# Fitting a nanobody to a Rhizobium response regulator

A lysine projects from a helix of our target, a response regulator from an unclassified Rhizobium, and the starting nanobody meets it with hydrogen bonds, a salt bridge and an aromatic ring. Every complex described here is a prediction, and every effect on binding is computed from the modelled interface rather than measured.

Target: MKLRVLIADESEAVRKIAADILGQMGYDCGQCATTLEALARSDAQMPDALIVDSAMTGALDLIRAVRSMRDGRRPLILYSLVKADLRCLMAGKTAGASDFLLKPFDRKVLAAAFSAIPSMEAVA

Starting nanobody: EVQLQASGGGLVQPGGSLRLSCAASGISLSSALTSWYRQAPGKQREVVATILRSGNTIYQDSVEGRFTISRDMAKNTVYLQMNSLKPEDTAVYFCNAFVYRGTLLEYWGQGTQVTVSS

This is the structural model for those sequences.
């Protein structure tokens, strides 16, 4: 069973690039253009990982809400930042983010971030 | 058992330098987001520098250009090089490791005192 990833970012280009890279790594990716969509999909079926763009309206509220759900401590939540801003980083950490991505990200950056998730096929 | 051992504090004059060290056991720092925090008397603990798992570094505005966070993977140790020290840098400094292992885990080192005084 493939691990599920939700990608929440307003940029269609960013979502497609991330989904293509993660798909090649074996993940099942869903794309969300809004935090409301990401919240609804997480409530319906908790993902194994969630990428949240920090520039989205309600980005921190999304992270807090997911962490408050049943099984909400389980996902790897990555908070993606355009600028290296310690206040923004700490806000994400306080809201419950697991780790951080600095944009622009590519295959190398995503592979490093997702190395924290154990392979489901290796464990099954 | 995870342990973070912070050291290197002391008394220095304004304009001086110190290097803090935080040796980790029980976890690999390559798996962690590692930060230095400080707490001055009567104030809340605040983050001053963070090094991401990627190696990217991020600093509080008041220390950028003066402080450098780095790590040595072979020694499993994170450092804070503090240059051009000012009296307002006086505080107890703590290292912190923040790790995802199917859930969020956070570890604190003991504090090391830094005093900047004439």
């Amino acid at each position: 069973m493939k691990l599920r990833v939700l990608i929440a970012d307003e940029s269609e280009a960013v979502r497609k690039i991330a989904a293509d890279i993660l798909g090649q790594m074996g993940y099942d990716c869903g794309q969300c253009a809004t935090t409301l969509e990401a919240l609804a999909r997480s409530d319906a079926q908790m993902p194994d990982a969630l990428i949240v763009d920090s520039a989205m309206t309600g980005a921190l509220d999304l992270i807090r809400a997911v962490r408050s759900m049943r099984d909400g401590r389980r996902p790897l939540i990555l908070y993606s930042l355009v600028k290296a801003d310690l206040r923004c980083l700490m806000a994400g950490k306080t809201a419950g983010a697991s780790d951080f991505l600095l944009k622009p990200f590519d295959r190398k950056v995503l592979a490093a971030a997702f190395s924290a998730i154990p392979s489901m096929e290796a464990v099954a | 058992e995870v342990q973070l051992q912070a050291s290197g504090g002391g008394l220095v004059q304004p304009g001086g330098s110190l290097r803090l060290s935080c040796a980790a056991s029980g976890i690999s720092l390559s798996s962690a987001l590692t930060s230095w925090y400080r707490q001055a008397p009567g104030k809340q603990r605040e983050v001053v520098a963070t090094i991401l798992r990627s190696g990217n570094t991020i600093y509080q505005d008041s220390v950028e250009g003066r402080f450098t966070i780095s790590r040595d993977m072979a020694k499993n140790t994170v450092y804070l090089q503090m240059n051009s020290l000012k009296p307002e840098d006086t505080a107890v400094y703590f290292c912190n490791a923040f790790v995802y292992r199917g859930t969020l885990l956070e570890y604190w080192g003991q504090g090391t005192q830094v005093t900047v005084s004439s």

Numbering is sequential along each chain and follows no antibody scheme. That lysine is the target's K93. Each mutant is built on the best design so far, the incumbent, and compared with it.

## S35E/N96L/F98K

The binder's N96 hydrogen-bonds to target K93, F98 lies against K93 and S98, and S35 has no steady partner. What happens when all three change?

The mutant ranks lower, and the model cannot place it with confidence. Disturbing the lysine's surroundings may be the cause, but no single mutation can be blamed.

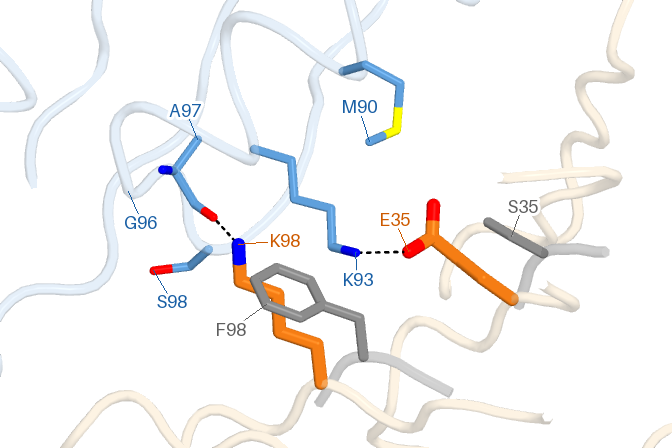
F98K and S35E near target M90, K93 and S98, with old side chains gray, new ones orange and target residues blue. These views use one predicted model apiece and draw its polar contacts as dashes; a bond that most other predictions lack is treated as absent in the text.

## R101Y

R101, in the binder's CDR3, makes no lasting contact with the target. Does a tyrosine here matter?

Predicted affinity falls, and no reliable pose emerges. The contacts do not explain why.

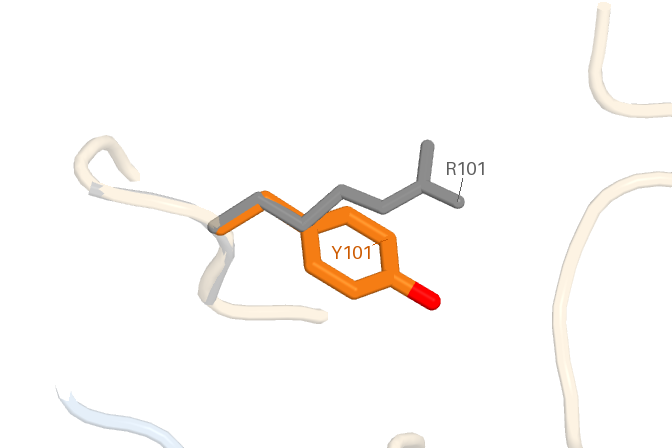
R101Y, with no target residue near enough to draw.

## S35K

Can S35, a small CDR1 residue without a regular target contact, become a lysine?

By the model, this mutant is far less likely to bind, and its placement is uncertain. A long, positive side chain may crowd the interface and repel target K93.

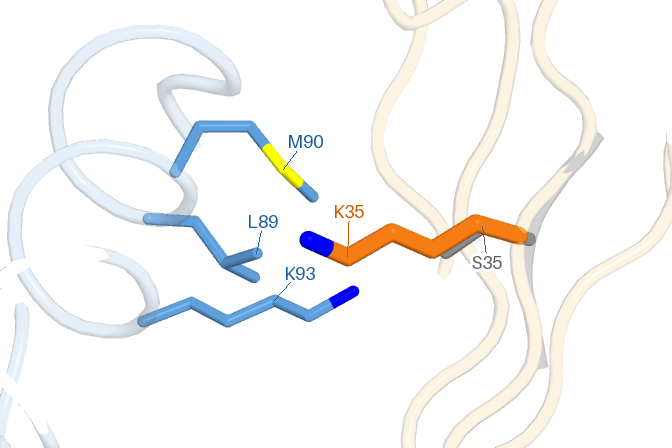
S35K laid onto the incumbent's pose, beside target L89, M90 and K93.

## R53D

In CDR2, R53 forms a salt bridge with target D99 and hydrogen-bonds to S115 and the backbone of A112 and A113. What does reversing its charge do?

It is predicted to impair binding severely, leaving no trustworthy pose. Aspartate is probably too short for those bonds, and would face the like charge of D99.

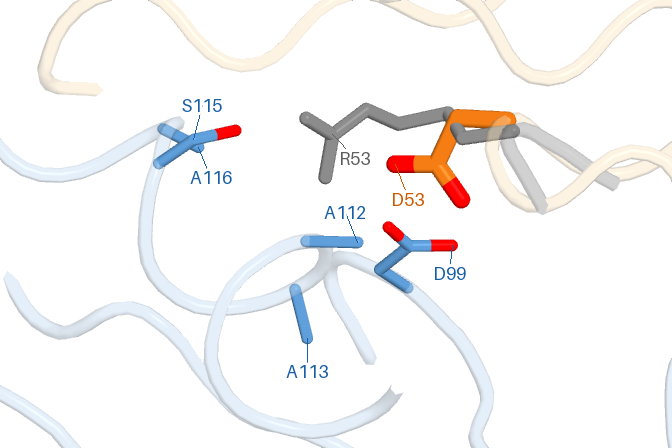
R53D laid onto the incumbent's pose, near target D99, A112, A113 and S115.

## F98V/G102S/L104I

Within CDR3, F98 rests on target K93 and S98, G102 grazes R73 and R74, and L104 covers G96 and S98. How do valine, serine and isoleucine fare in their places?

Together they are predicted to be harmful, and the model settles on no convincing complex. The β-branched side chains may fit poorly, though the three effects cannot be separated.

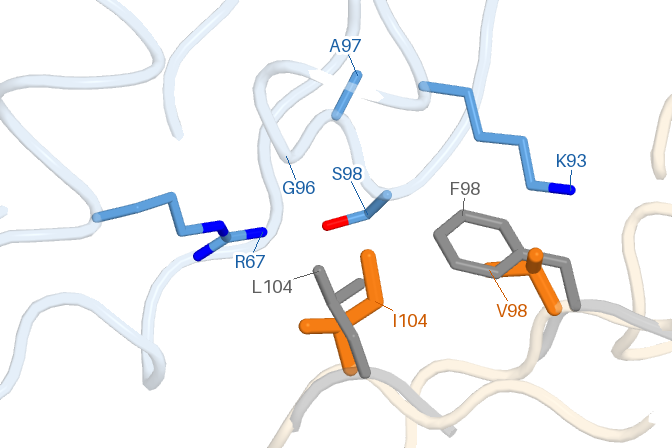
L104I and F98V beside target R67, K93, G96 and S98.

## Y100E

The binder's Y100 nestles against target R74, P75, L76 and S98, hydrogen-bonding to the backbone of R74 and L76. With that arginine nearby, would glutamate serve?

This mutant ranks lower and lacks a dependable pose. A possible charge pair apparently cannot replace the ring and its hydroxyl.

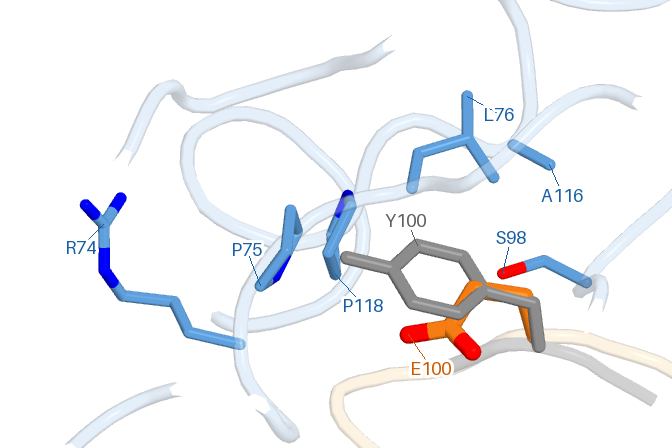
Y100E among target R74, P75, L76 and S98.

## F98H

What if the binder's F98, lying against target K93 and S98, becomes histidine?

The swap is predicted to be harmless but no gain, so the starting design remains the incumbent. H98 keeps both contacts and adds a hydrogen bond to the backbone of target A97. Elsewhere, binder L52 loses target L102 and binder I58 loses D85, perhaps offsetting the new bond.

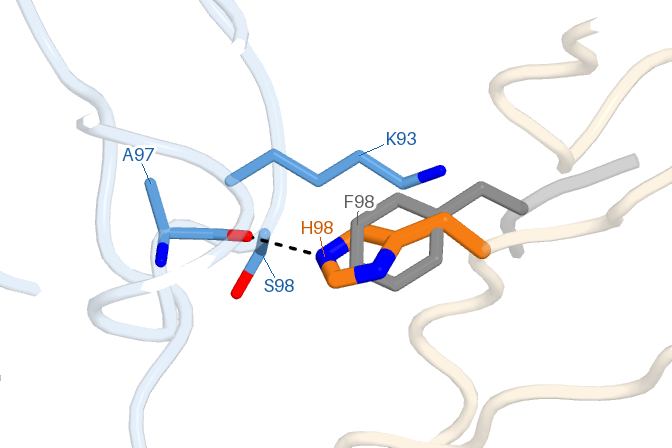
F98H with target K93, A97 and S98.

## N56E

N56, in CDR2, leans on target L102. What comes of a longer, negatively charged side chain?

Predicted affinity rises sharply, and the mutant becomes the incumbent. E56 touches the same leucine and gains no salt bridge, so the contacts leave this large effect unexplained.

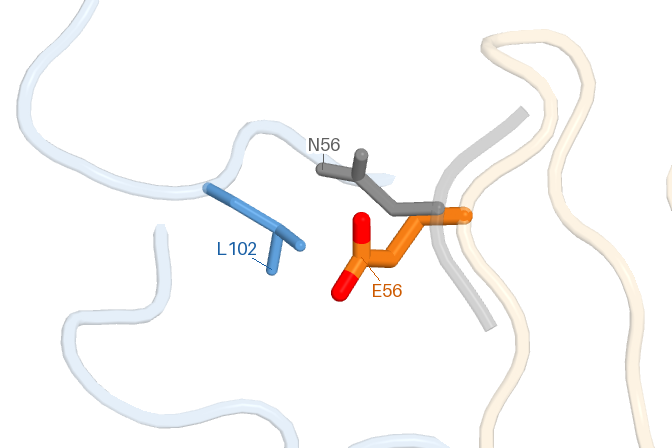
N56E next to target L102.

## L104F

The binder's L104 covers target G96 and S98, and its backbone now hydrogen-bonds to R73. How does phenylalanine do here?

It ranks far lower. F104 touches target R67, R73 and G96, but gives up S98 and the hydrogen bond. Binder Y100 trades its bond to the backbone of L76 for bonds to R73 and P75 and stops packing against R74, while binder L52 loses L102. The bulkier ring seems to shift the fit of its neighbours.

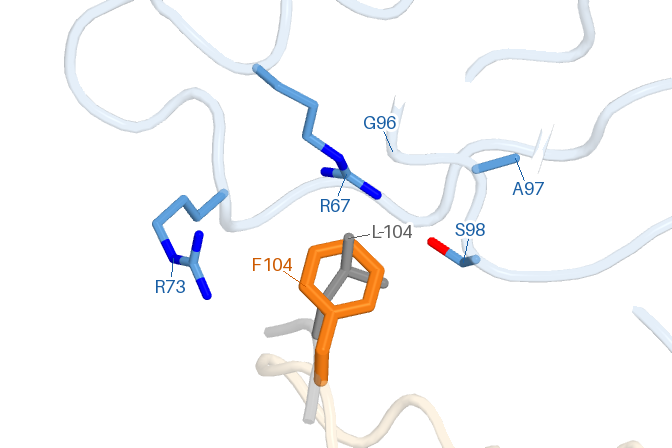
L104F near target R67, R73, G96 and S98.

## R101Y with E56 in place

The binder's R101 still has no steady partner on the target. Does tyrosine behave differently in this incumbent?

Again the mutation is predicted to impair binding. Y101 finds no partner either, so any cause is presumably indirect, such as loop shape or overall charge.

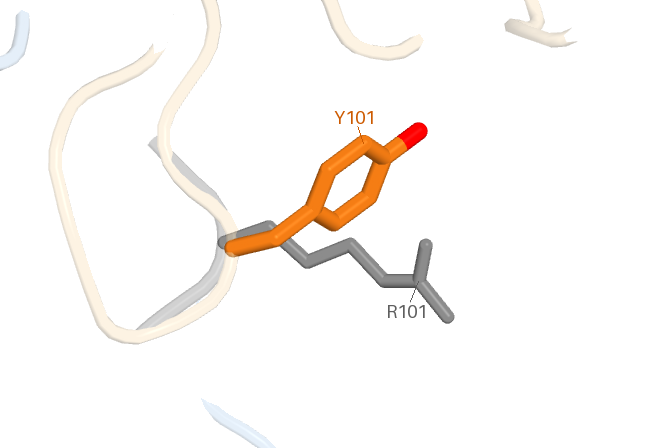
R101Y, with no target residue within drawing distance.

## S31I

S31, in CDR1, also lacks a lasting target contact. What does a hydrophobic isoleucine change?

The mutation is predicted to be helpful and joins N56E in the incumbent. I31 makes no steady contact itself, so the interface offers no direct explanation.

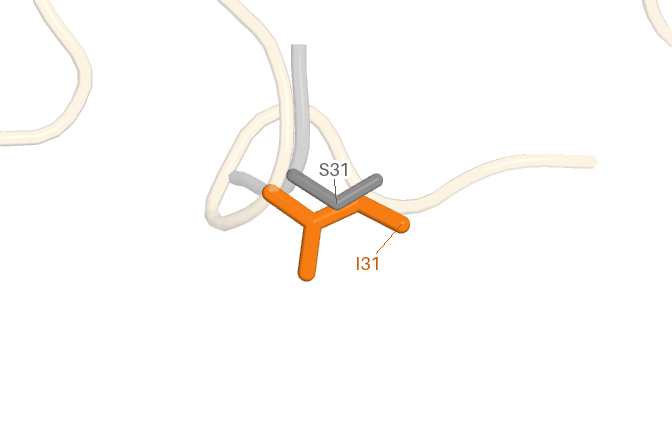
S31I, with no target residue close enough to show.

## L52G

In CDR2, L52 sits against target F100 and L102. What follows if its side chain is removed?

The mutant is less likely to bind, by the model. G52 only brushes target D99 and F100. Binder T50 gains contact with L89, E56 reaches F100, and the backbone of R53 bonds to D99, but in this background those gains apparently fail to repay the lost hydrophobic packing.

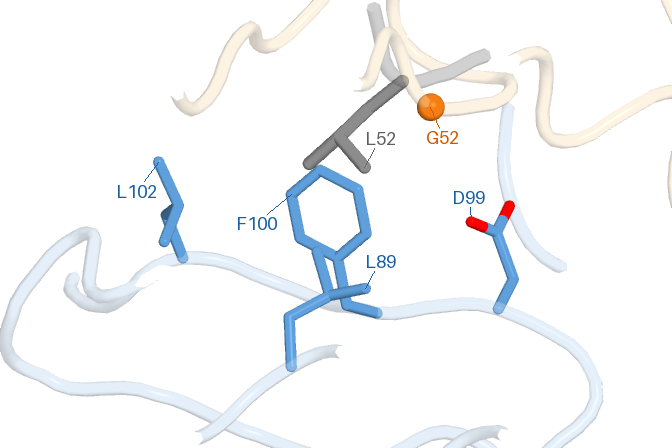
L52G beside target L89, D99, F100 and L102.

## Y100S

The binder's Y100 retains its hydrogen bonds to the target backbone and now spans R74, P75, L76, S98 and A116. Can serine, which also carries a hydroxyl, stand in?

Predicted affinity falls steeply. S100 touches only target S98, although binder I58 picks up L102. As with glutamate, the likely loss is the ring, which both fills the space and holds the hydroxyl within reach of the backbone.

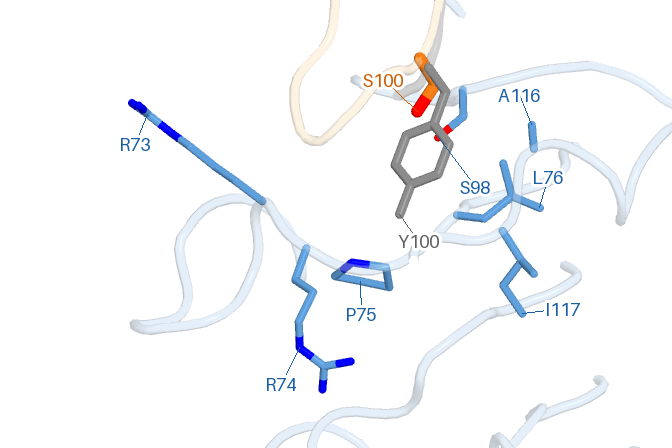
Y100S among target R74, P75, L76, S98 and A116.

## L33M

L33, in CDR1, contacts target F100. How does an unbranched methionine compare?

It is predicted to improve binding and is carried forward. M33 keeps F100 and adds target L89 and K93, while binder I58 also gains L89. The longer, flexible chain probably fills the space between the target's strand and helix more fully.

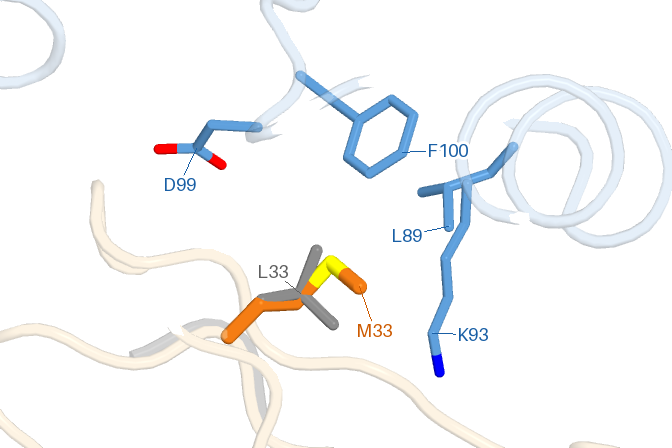
L33M with target L89, K93, D99 and F100.

## F98N

The binder's F98 still lies across target K93 and S98. What about asparagine, which shares some of histidine's hydrogen-bonding ability?

This mutation is predicted to be very harmful. N98 keeps only K93, and binder R53 loses its bond to the backbone of target A113. Since histidine is tolerated, a flat aromatic ring seems to be what counts.

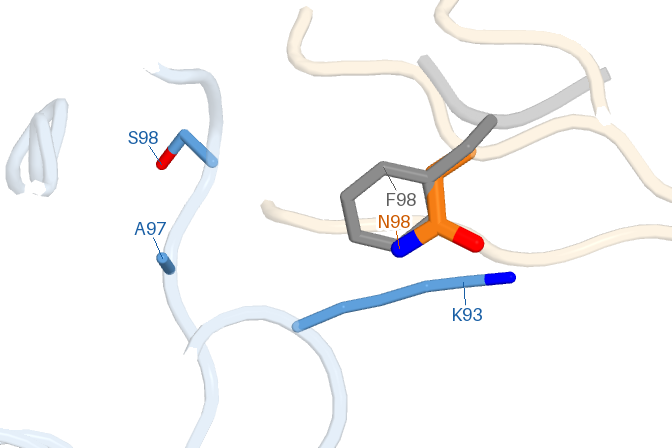
F98N near target K93, A97 and S98.

## L52E

In this incumbent, L52 rests on target F100. What does a second glutamate in CDR2 do?

The mutant ranks far below the incumbent. E52 touches target L89 but lies close to the negative D99, and binder E56 loses L102. Repulsion on top of lost packing could explain why this costs more than glycine does.

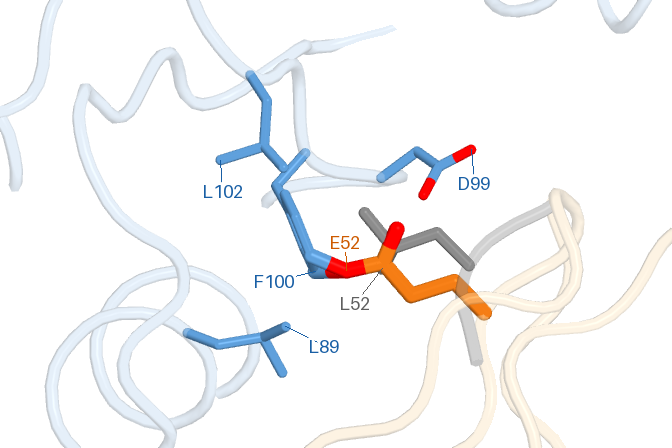
L52E alongside target L89, D99, F100 and L102.

## L52G/R101Y/T103G

The binder's L52 contacts target F100, R101 has no regular partner, and T103 hydrogen-bonds to target R73. What happens when two familiar mutations arrive with a glycine at 103?

The combination ranks higher and becomes the incumbent. G52 skims target D99 and F100, G103 grazes R73, and Y101 has no steady contact. Binder M33 gains D99 and T50 gains L89. R53 settles against target L76, giving up its salt bridge with D99 and its bonds to the A112 backbone and S115 side chain.

The glycines may let the loops settle differently. But T103G is never tried alone, and the incumbent has changed since the other two were tried singly, so no one mutation earns the credit.

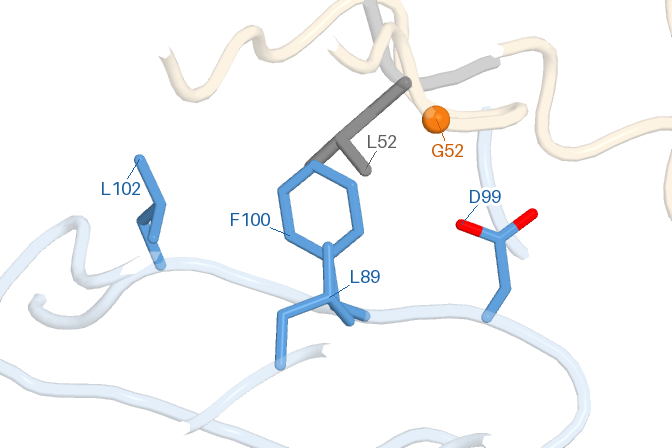
L52G in the triple mutant, with target L89, D99, F100 and L102.

## What this target wants

The best design overall carries S31I/L33M/L52G/N56E/R101Y/T103G. It ranks far higher than the start, and its interface is predicted with confidence.

Final nanobody: EVQLQASGGGLVQPGGSLRLSCAASGISLSIAMTSWYRQAPGKQREVVATIGRSGETIYQDSVEGRFTISRDMAKNTVYLQMNSLKPEDTAVYFCNAFVYYGGLLEYWGQGTQVTVSS

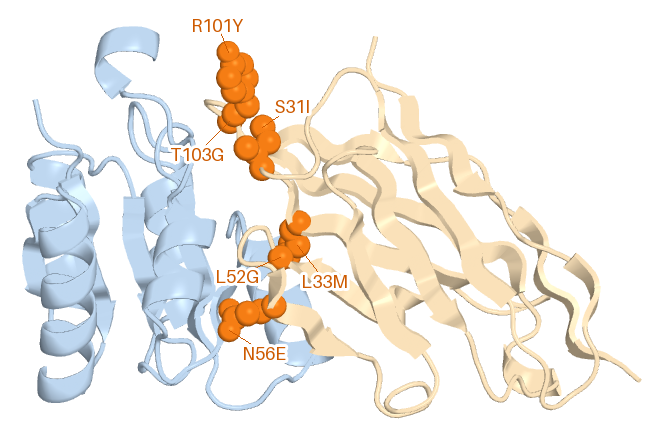
The whole final complex, target pale blue and binder pale orange, with side chains that differ from the start as orange spheres.

The predictions favor a binder that surrounds target K93, with an aromatic ring at 98 and a flexible hydrophobe such as methionine at 33. Binder Y37 and E106 add a hydrogen bond and a salt bridge to that lysine, though neither is tested by mutation. Tyrosine is preferred at binder position 100, against the target's R74 to L76 stretch, and leucine at 104, over G96 and S98.

In CDR2, the model favors arginine over aspartate at 53, beside target D99. It also favors glutamate at 56, which in the final complex touches target F100, L102 and V109 and bonds to the L102 backbone. The unchanged V47, T50 and I58 between them cover the target's hydrophobic L86, L89 and M90.

The predictions disfavor acidic residues at binder positions 52 and 53, lysine at 35, phenylalanine at 104, and loss of the ring at 98 or 100. They accept G52 and Y101 only in the final combination, so a mutation's predicted effect in one background need not hold in another.